# Substitutions in a minibinder against a molybdenum-pterin-binding protein

The target is the molybdenum-pterin-binding protein from Campylobacter.

Target sequence: MIRARINEILQKDGIHSVGFIAGGIKLRGVFLQLSSELKVGSEVYVGFKSTDVLLSREALSGVSSENEIHGKIMSLSLGEILCTLRFEGKISFDVLISAHSAQELALREGDEVFAYISATAIYIEKYDND

Starting binder sequence: MTLPEEFVRVFEEEGEEAAKEFLREWMRQNPGYNFAQALRHYREIKARFGDKYAKLFGLVVSNPSQ

Computed backbone of the complex, before any changes:
């Protein structure tokens, strides 16, 4: 879980585009509804599936996956088909990718990489009551 | 029965909390369920059954651990 503070809420017809600050960086999520208790300034925990993270050795431009985090691979477990790793940066999380992609990218512990998460992949796991 | 129809049925027959638990359990059993599928179901619930059911559906889908 990643602790975040809401700094922007835009909504149309119950669908919300929410800006967060987490670990000093901006994130954005899209949600079908928000609890009425959540407002700008509210503190929440956000998450995403480890399978929804795109990794790149270089910063990407012109991509729709708008949540970009620069960080380091702190641990990596390369299986026959799957690769799991721990990403650490301003926010930290687990990543699951195919072993083939990890080998094509030559990923190793200690490597600096960029992680991308779509705004539609973010979910709110829980929040502090006001 | 479709997920939208079953969710509304549980809400109407067993109440709001039962519908929320039904949907949470359904999502645990269906880990491939994604935002595009949820958006389609949200819009179907809103159009066919009304705002109150769609709001609850959207809340649970977007905040599954609450």
């Amino acid at each position: 879980m990643i602790r975040a503070r809401i700094n922007e809420i835009l909504q149309k017809d119950g669908i919300h585009s929410v800006g967060f600050i987490a670990g000093g960086i901006k994130l954005r999520g899209v949600f079908l509804q928000l609890s009425s208790e959540l407002k700008v300034g509210s503190e929440v925990y956000v998450g995403f599936k480890s399978t929804d993270v795109l990794l790149s050795r270089e910063a990407l431009s012109g991509v729709s996956s708008e949540n970009e985090i620069h960080g380091k691979i702190m641990s990596l477990s390369l299986g026959e088909i799957l690769c799991t790793l721990r990403f650490e940066g301003k926010i930290s999380f687990d990543v699951l990718i195919s072993a083939h992609s990890a080998q094509e990218l030559a990923l190793r512990e200690g490597d600096e990489v960029f992680a991308y998460i779509s705004a539609t992949a973010i979910y709110i796991e829980k929040y502090d009551n006001d | 029965m479709t997920l939208p129809e079953e969710f509304v049925r549980v809400f109407e027959e067993e109440g709001e909390e039962a519908a929320k638990e039904f949907l949470r359990e359904w999502m645990r059993q269906n880990p491939g369920y994604n935002f595009a599928q949820a958006l389609r179901h949200y819009r179907e619930i809103k159009a066919r059954f009304g705002d109150k059911y769609a709001k609850l559906f959207g809340l649970v889908v977007s905040n599954p651990s609450q």

All structures and outcomes described here are computed predictions, and none has been measured in the laboratory.

## Round 1: Phe35Ile + Ala38Pro

The starting design serves as the current lead, and Phe35Ile + Ala38Pro, both in its third helix, ranks worse. Neither design can be placed reliably on the target, so contacts cannot explain the difference. In general, proline disrupts a helix because it lacks a backbone amide hydrogen, and isoleucine offers less surface than phenylalanine. Either could matter here, and both substitutions are dropped.

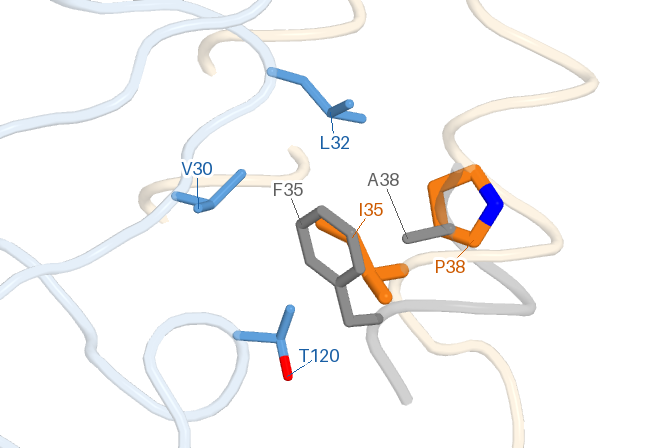
Phe35Ile + Ala38Pro, with the old side chains in gray, the new ones in orange, and target Val30, Leu32 and Thr120 in blue. Only one of the repeated predictions is pictured each time, with dashes for its possible hydrogen bonds; the text goes by what most predictions agree on, which may be fewer bonds.

## Round 2: Phe35Leu

Phe35Leu, made alone in helix 3, scores below the current lead. The binder again has no well-defined position on the target. Since leucine is hydrophobic and well suited to helices, the result suggests that the size or flat shape of the phenylalanine ring is useful. The binder keeps Phe35.

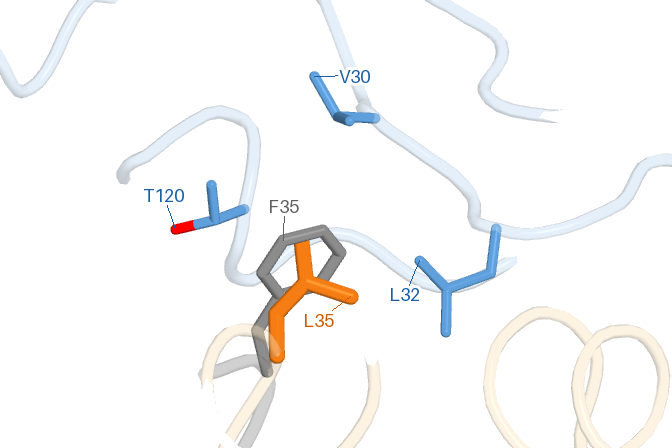
Phe35Leu with target Val30, Leu32 and Thr120.

## Round 3: Tyr42Lys

Tyr42Lys replaces an aromatic residue in helix 3 with a flexible, positively charged one, and ranks about level with the current lead. Whereas no dependable contacts can be assigned to the tyrosine, the lysine forms hydrogen bonds to the backbone of target Gly14 and Leu32. Its amino group is a natural donor for backbone carbonyl oxygens, but these bonds bring no clear advantage in this design, and the substitution is not kept.

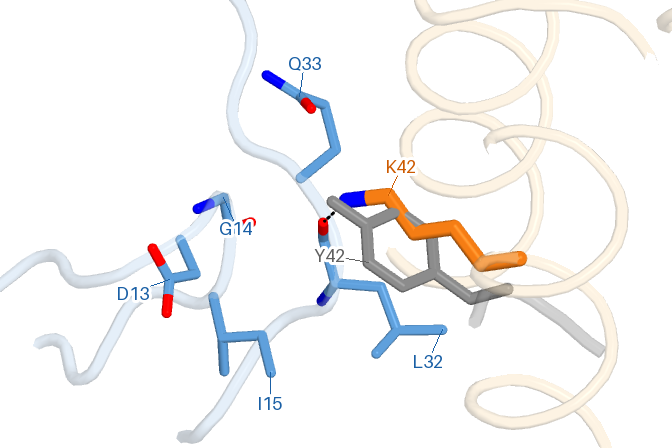
Tyr42Lys with target Asp13, Gly14, Ile15, Leu32 and Gln33.

## Round 4: Ser62Glu

In helix 4, Ser62Glu is predicted to be damaging. A small hydroxyl-bearing side chain becomes a longer, negatively charged one that needs more room and is costly to shield from water. The binder's placement is uncertain both before and after, so no particular contact accounts for the loss. Serine stays.

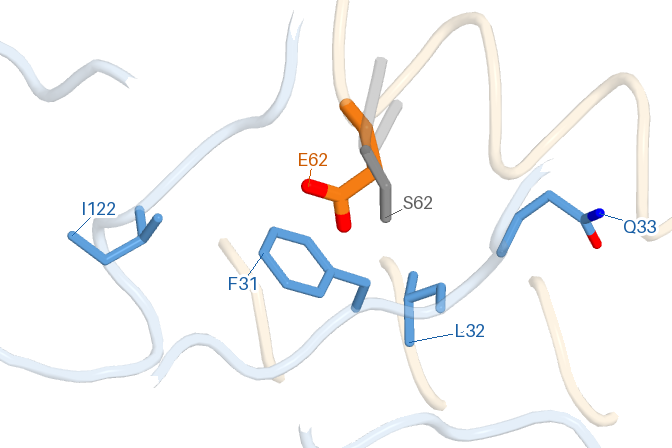
Ser62Glu with target Phe31, Leu32, Gln33 and Ile122.

## Round 5: Ser62Ile + Ser65Tyr

Ser62Ile + Ser65Tyr, in helix 4 and the C-terminal loop respectively, ranks worse than the current lead. There is still no reliable interface to inspect, and the effects of the two substitutions cannot be separated. Designs with a charged and a hydrophobic replacement for binder Ser62 have now both lost ground, which is consistent with a preference for a small polar residue there. Neither change is carried forward.

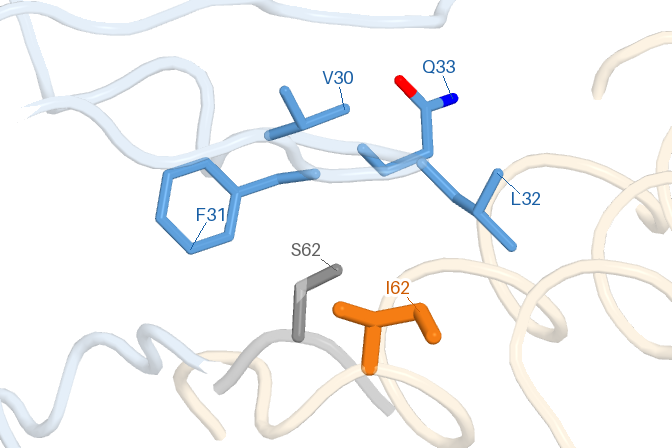
Ser62Ile with target Val30, Phe31, Leu32 and Gln33.

## Round 6: Asn63Met

Asn63Met, in the loop just after helix 4, scores above the current lead. With asparagine the binder has no settled placement. With methionine it adopts a defined one, in which the new side chain rests against target Ser35, Ile124 and Tyr127.

Asparagine's short amide needs hydrogen-bond partners, whereas methionine is longer, largely nonpolar and able to adapt to an uneven surface. It probably anchors the loop by fitting against the target's isoleucine and tyrosine side chains. The Asn63Met design becomes the current lead.

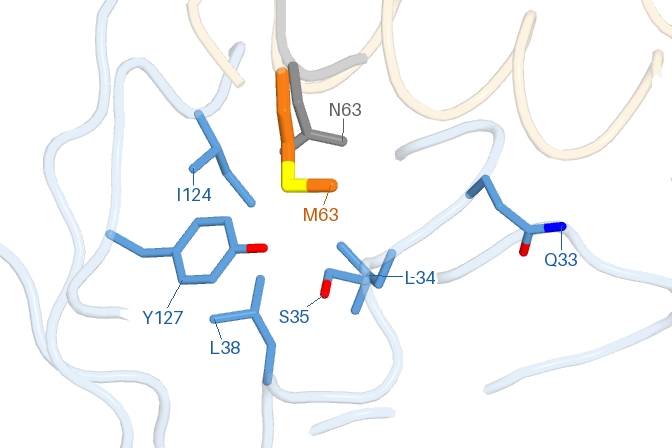
Asn63Met with target Gln33, Leu34, Ser35, Leu38, Ile124 and Tyr127.

## Round 7: Pro31Glu

Pro31Glu, in the loop between helices 2 and 3, is predicted to be tolerated, with no clear gain. Proline and glutamate both use their backbone to form a hydrogen bond with target Lys49, which may explain why the side chain matters little. Glutamate could in principle form a salt bridge with that lysine, but none appears. The current lead retains proline.

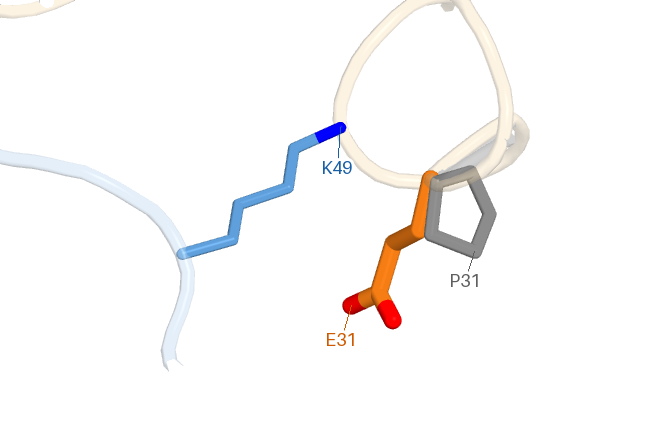
Pro31Glu with target Lys49.

## Round 8: Phe35Leu

Phe35Leu, now made in the design carrying Met63, again ranks worse. This time the original residue's role is visible: the ring reaches from helix 3 to target Val30, Leu32 and Thr120, a mostly nonpolar patch. With leucine, the binder's placement becomes uncertain once more.

Hydrophobicity alone therefore seems insufficient. A broad ring probably covers this patch better than a branched aliphatic side chain, a reading that also fits rounds 1 and 2. The binder keeps Phe35.

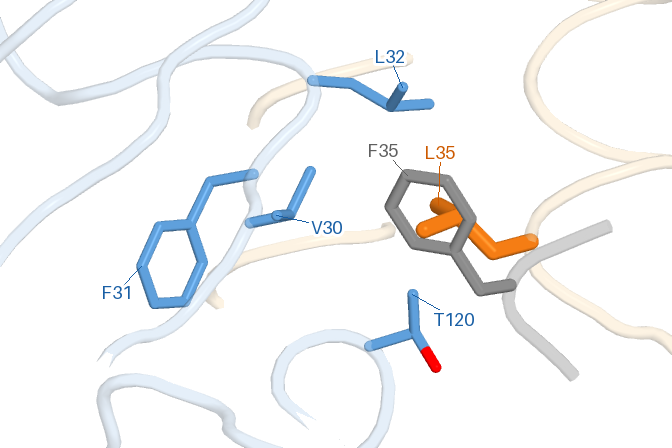
Phe35Leu with target Val30, Phe31, Leu32 and Thr120.

## Round 9: Tyr42Lys

Repeated in the presence of binder Met63, Tyr42Lys ranks better than the current lead. The tyrosine lies against target Leu32, and the lysine replaces that packing with hydrogen bonds to the backbone of target Gly14 and Leu32. Both lie in loops, where backbone carbonyls are often free to accept a bond.

The same bonds bring no advantage in round 3, so the value of this substitution depends on its background. One interpretation is that they help only once Met63 secures another part of the interface. The current lead now carries Tyr42Lys + Asn63Met.

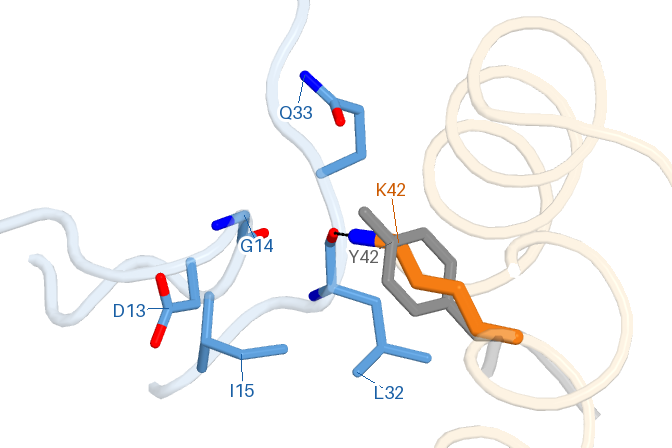
Tyr42Lys with target Asp13, Gly14, Ile15, Leu32 and Gln33.

## Round 10: Tyr33Phe + Val61Tyr

Tyr33Phe + Val61Tyr, in the loop before helix 3 and in helix 4 respectively, scores far above the current lead. Binder residue 33 only grazes target Lys49, with or without its hydroxyl. Binder residue 61 meets target Leu32 both before and after, but now presents a large ring. Elsewhere, binder Phe35 gains a contact with target Phe31.

The larger residue at position 61 may fill out the packing around target Leu32 and help seat the binder more snugly. Because the substitutions arrive together, however, neither can take the credit alone. Both enter the current lead.

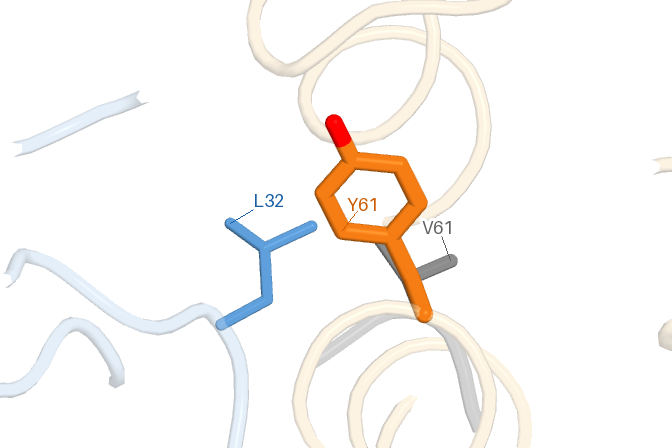
Val61Tyr with target Leu32.

## Round 11: Tyr53His

Tyr53His, in helix 4, leaves the ranking essentially unchanged. Neither ring makes a lasting contact with the target, so the smaller, more polar histidine has no obvious interaction to gain or lose. It is not adopted.

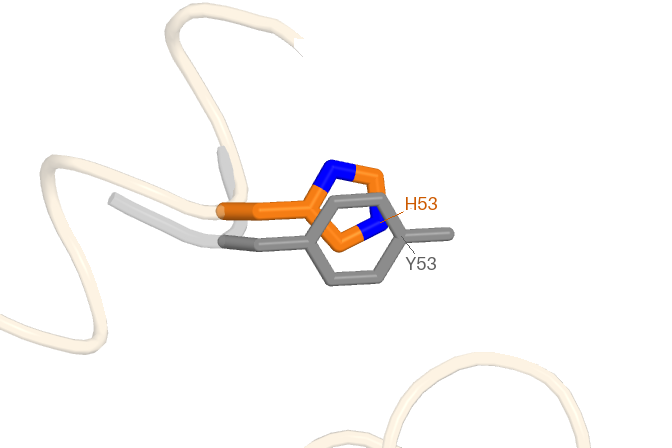
Tyr53His, with no target residue near enough to be drawn.

## Round 12: Leu39Val

Leu39Val, in helix 3, is predicted to be damaging. Leucine sits against target Leu32, which the shorter valine scarcely reaches. Other contacts disappear too: binder Phe35 loses target Phe31, and binder Leu59 loses target Leu34.

Leucine's reach thus appears to support packing beyond its own position. Valine's branching close to the backbone also makes it less favorable in a helix, which may add to the cost. Leucine stays.

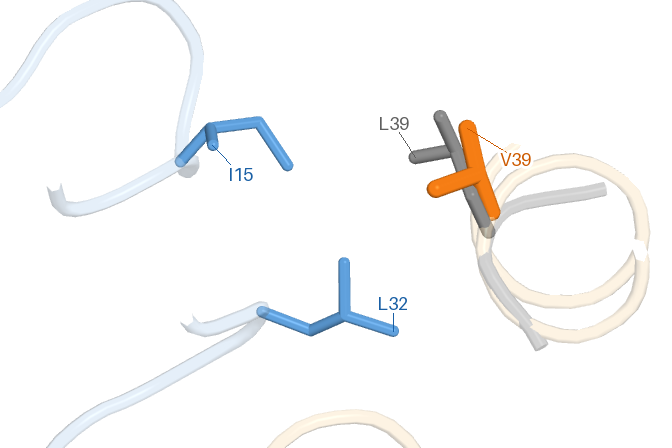
Leu39Val with target Ile15 and Leu32.

## Round 13: Leu59Lys + Gln66His

Leu59Lys + Gln66His alters helix 4 and the binder's last residue, and scores below the current lead. Binder Leu59 lies against target Gln33 and Leu34. Lysine keeps the Gln33 contact but trades Leu34 for packing and a hydrogen bond with target Ser35. At position 66, histidine preserves glutamine's contact with target Tyr127 and adds target Lys126. Meanwhile, binder Phe35 loses target Phe31.

The new interactions with polar residues seem not to repay the lost hydrophobic packing, although the share of each substitution is unknown. Both are discarded.

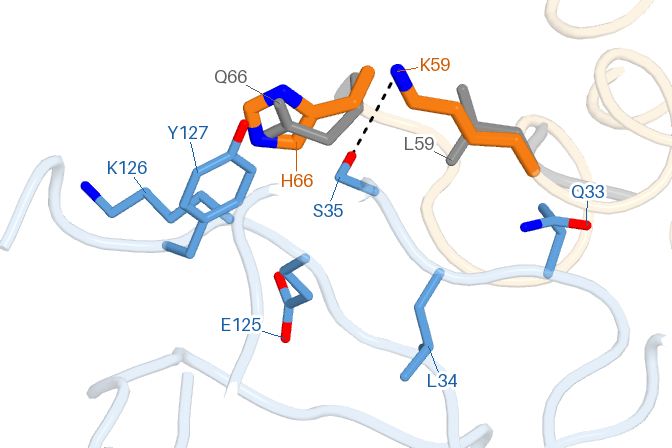
Leu59Lys + Gln66His with target Gln33, Leu34, Ser35, Glu125, Lys126 and Tyr127.

## Round 14: Trp26Phe

In helix 2, Trp26Phe ranks about the same as the current lead. Neither residue consistently engages the target, and the smaller ring presumably serves well enough within the binder's own fold. The current lead is unchanged.

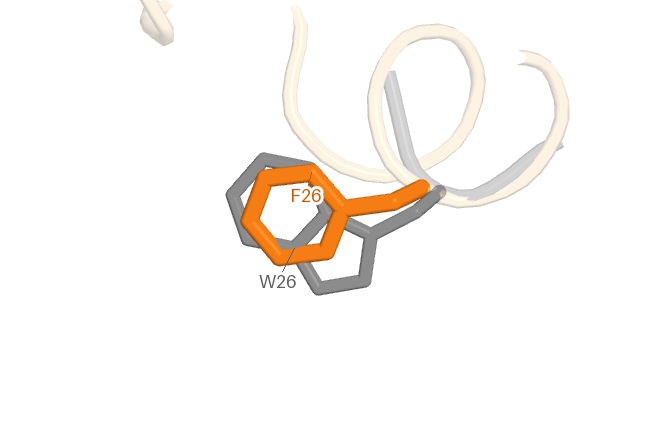
Trp26Phe, with no target residue close enough to appear.

## Round 15: Tyr61Phe

Tyr61Phe removes only a hydroxyl group from helix 4, and the design ranks worse. Both rings contact target Leu32, but the binder's C-terminal loop loses some of its hold. Binder Met63 and Gln66 no longer meet target Tyr127, and binder Ser65 loses its hydrogen bond to the backbone of target Glu125.

The hydroxyl may help position this loop indirectly, though the contacts of residue 61 do not reveal how. Tyrosine is retained.

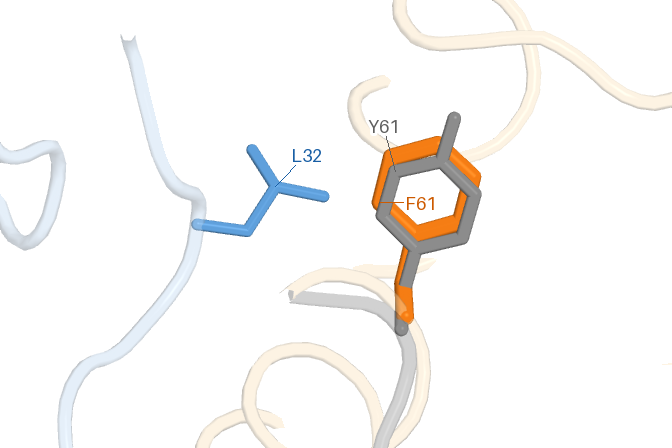
Tyr61Phe with target Leu32.

## Round 16: Phe33Arg + Leu59Asn

Phe33Arg + Leu59Asn, in the loop before helix 3 and in helix 4, falls far below the current lead. Where phenylalanine only brushes target Lys49, arginine lies against both Lys49 and target Tyr123. Asparagine at position 59 keeps target Gln33 and forms a hydrogen bond with target Ser35, but gives up target Leu34. Farther along, binder Gln66 gains target Lys126, while binder Met63 loses target Leu38 and binder Ser65 loses its bond to the backbone of target Glu125.

As in round 13, a polar residue at position 59 exchanges a hydrophobic contact for a hydrogen bond, and the design suffers. This points to a preference for leucine, but neither round isolates that position, and arginine's positive charge beside a target lysine could also be costly. Neither substitution is kept.

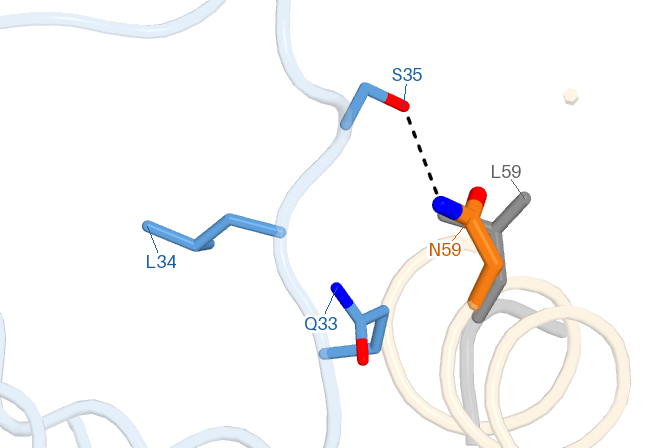
Leu59Asn with target Gln33, Leu34 and Ser35.

## Round 17: Met63Glu

Met63Glu, in the C-terminal loop, is predicted to be severely damaging. In the current lead, methionine nestles among target Leu34, Ser35, Leu38, Ile124 and Tyr127. Of these, glutamate retains only Ile124. Binder Leu59 also shifts from target Leu34 to Ser35, and binder Ser65 and Gln66 lose their respective contacts with target Glu125 and Tyr127.

The two side chains are similar in length, so chemistry is the likely cause. A largely hydrophobic site offers a carboxylate little to replace its surrounding water. This agrees with methionine's advantage over polar asparagine in round 6, and methionine stays.

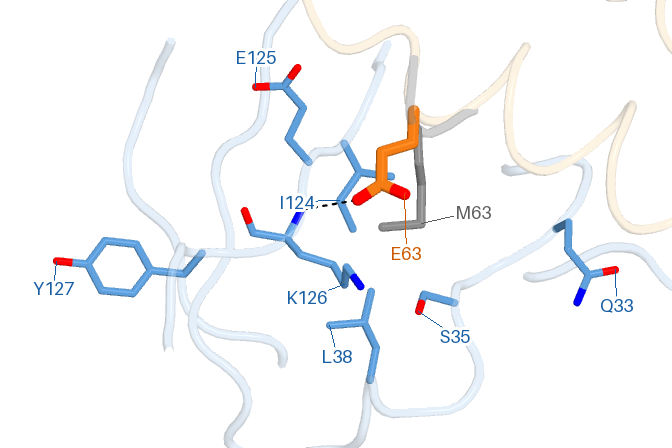
Met63Glu with target residues including Ser35, Leu38, Ile124 and Tyr127.

## Round 18: Arg40Pro

Arg40Pro, in helix 3, scores about level with the current lead. Neither residue has a persistent contact with the target. Proline would ordinarily be expected to disturb a helix, and the contacts do not explain why it is tolerated here. It is not carried forward.

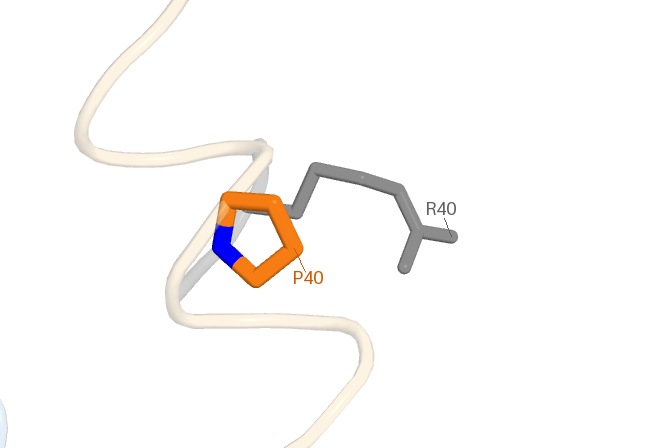
Arg40Pro, with no target residue within drawing distance.

## The final design: Tyr33Phe + Tyr42Lys + Val61Tyr + Asn63Met

The best design overall is the one reached in round 10. It ranks far better than the starting design, and its interface is predicted with confidence.

Final binder sequence: MTLPEEFVRVFEEEGEEAAKEFLREWMRQNPGFNFAQALRHKREIKARFGDKYAKLFGLVYSMPSQ

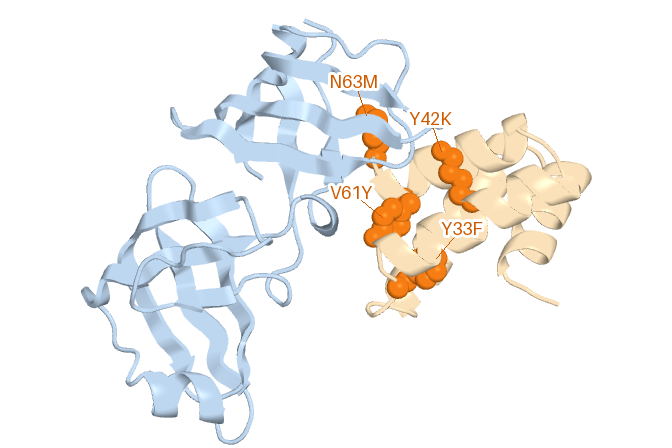
The whole final complex, with the target in pale blue, the binder in pale orange, and the side chains that differ from the start as orange spheres.

## What this target wants from a binder

The predictions favor hydrophobic anchors at binder positions 63 and 35. Methionine at 63 suits the site formed by target Leu34, Ser35, Leu38, Ile124 and Tyr127, and phenylalanine at 35 covers target Val30, Phe31, Leu32 and Thr120.

Target Leu32 is a focus for further contacts. The favored partners are leucine at binder position 39, tyrosine with its hydroxyl at 61 and, once methionine occupies 63, lysine at 42 to bond with the target backbone. Leucine also appears preferable at 59, against target Leu34, although the evidence comes from paired substitutions. Phenylalanine at 33 belongs to the best design, but its separate contribution is unknown.

Hydrogen bonds involving the backbone complete the modelled interface. Binder Ser62, which seems best left small and polar, lies against target Phe31 and bonds to the backbones of target Leu32 and Ile124. Binder Ser65 bonds to the backbone of target Glu125, and the backbone of binder Pro31 bonds to target Lys49.

The predictions disfavor polar or charged residues at binder position 63 and probably 59, an aliphatic replacement at 35, a shorter side chain at 39, loss of the hydroxyl at 61, and larger residues at 62. The substitutions tried at 26, 40 and 53, which lack lasting target contacts, and at 31, which interacts through its backbone, offer no predicted gain.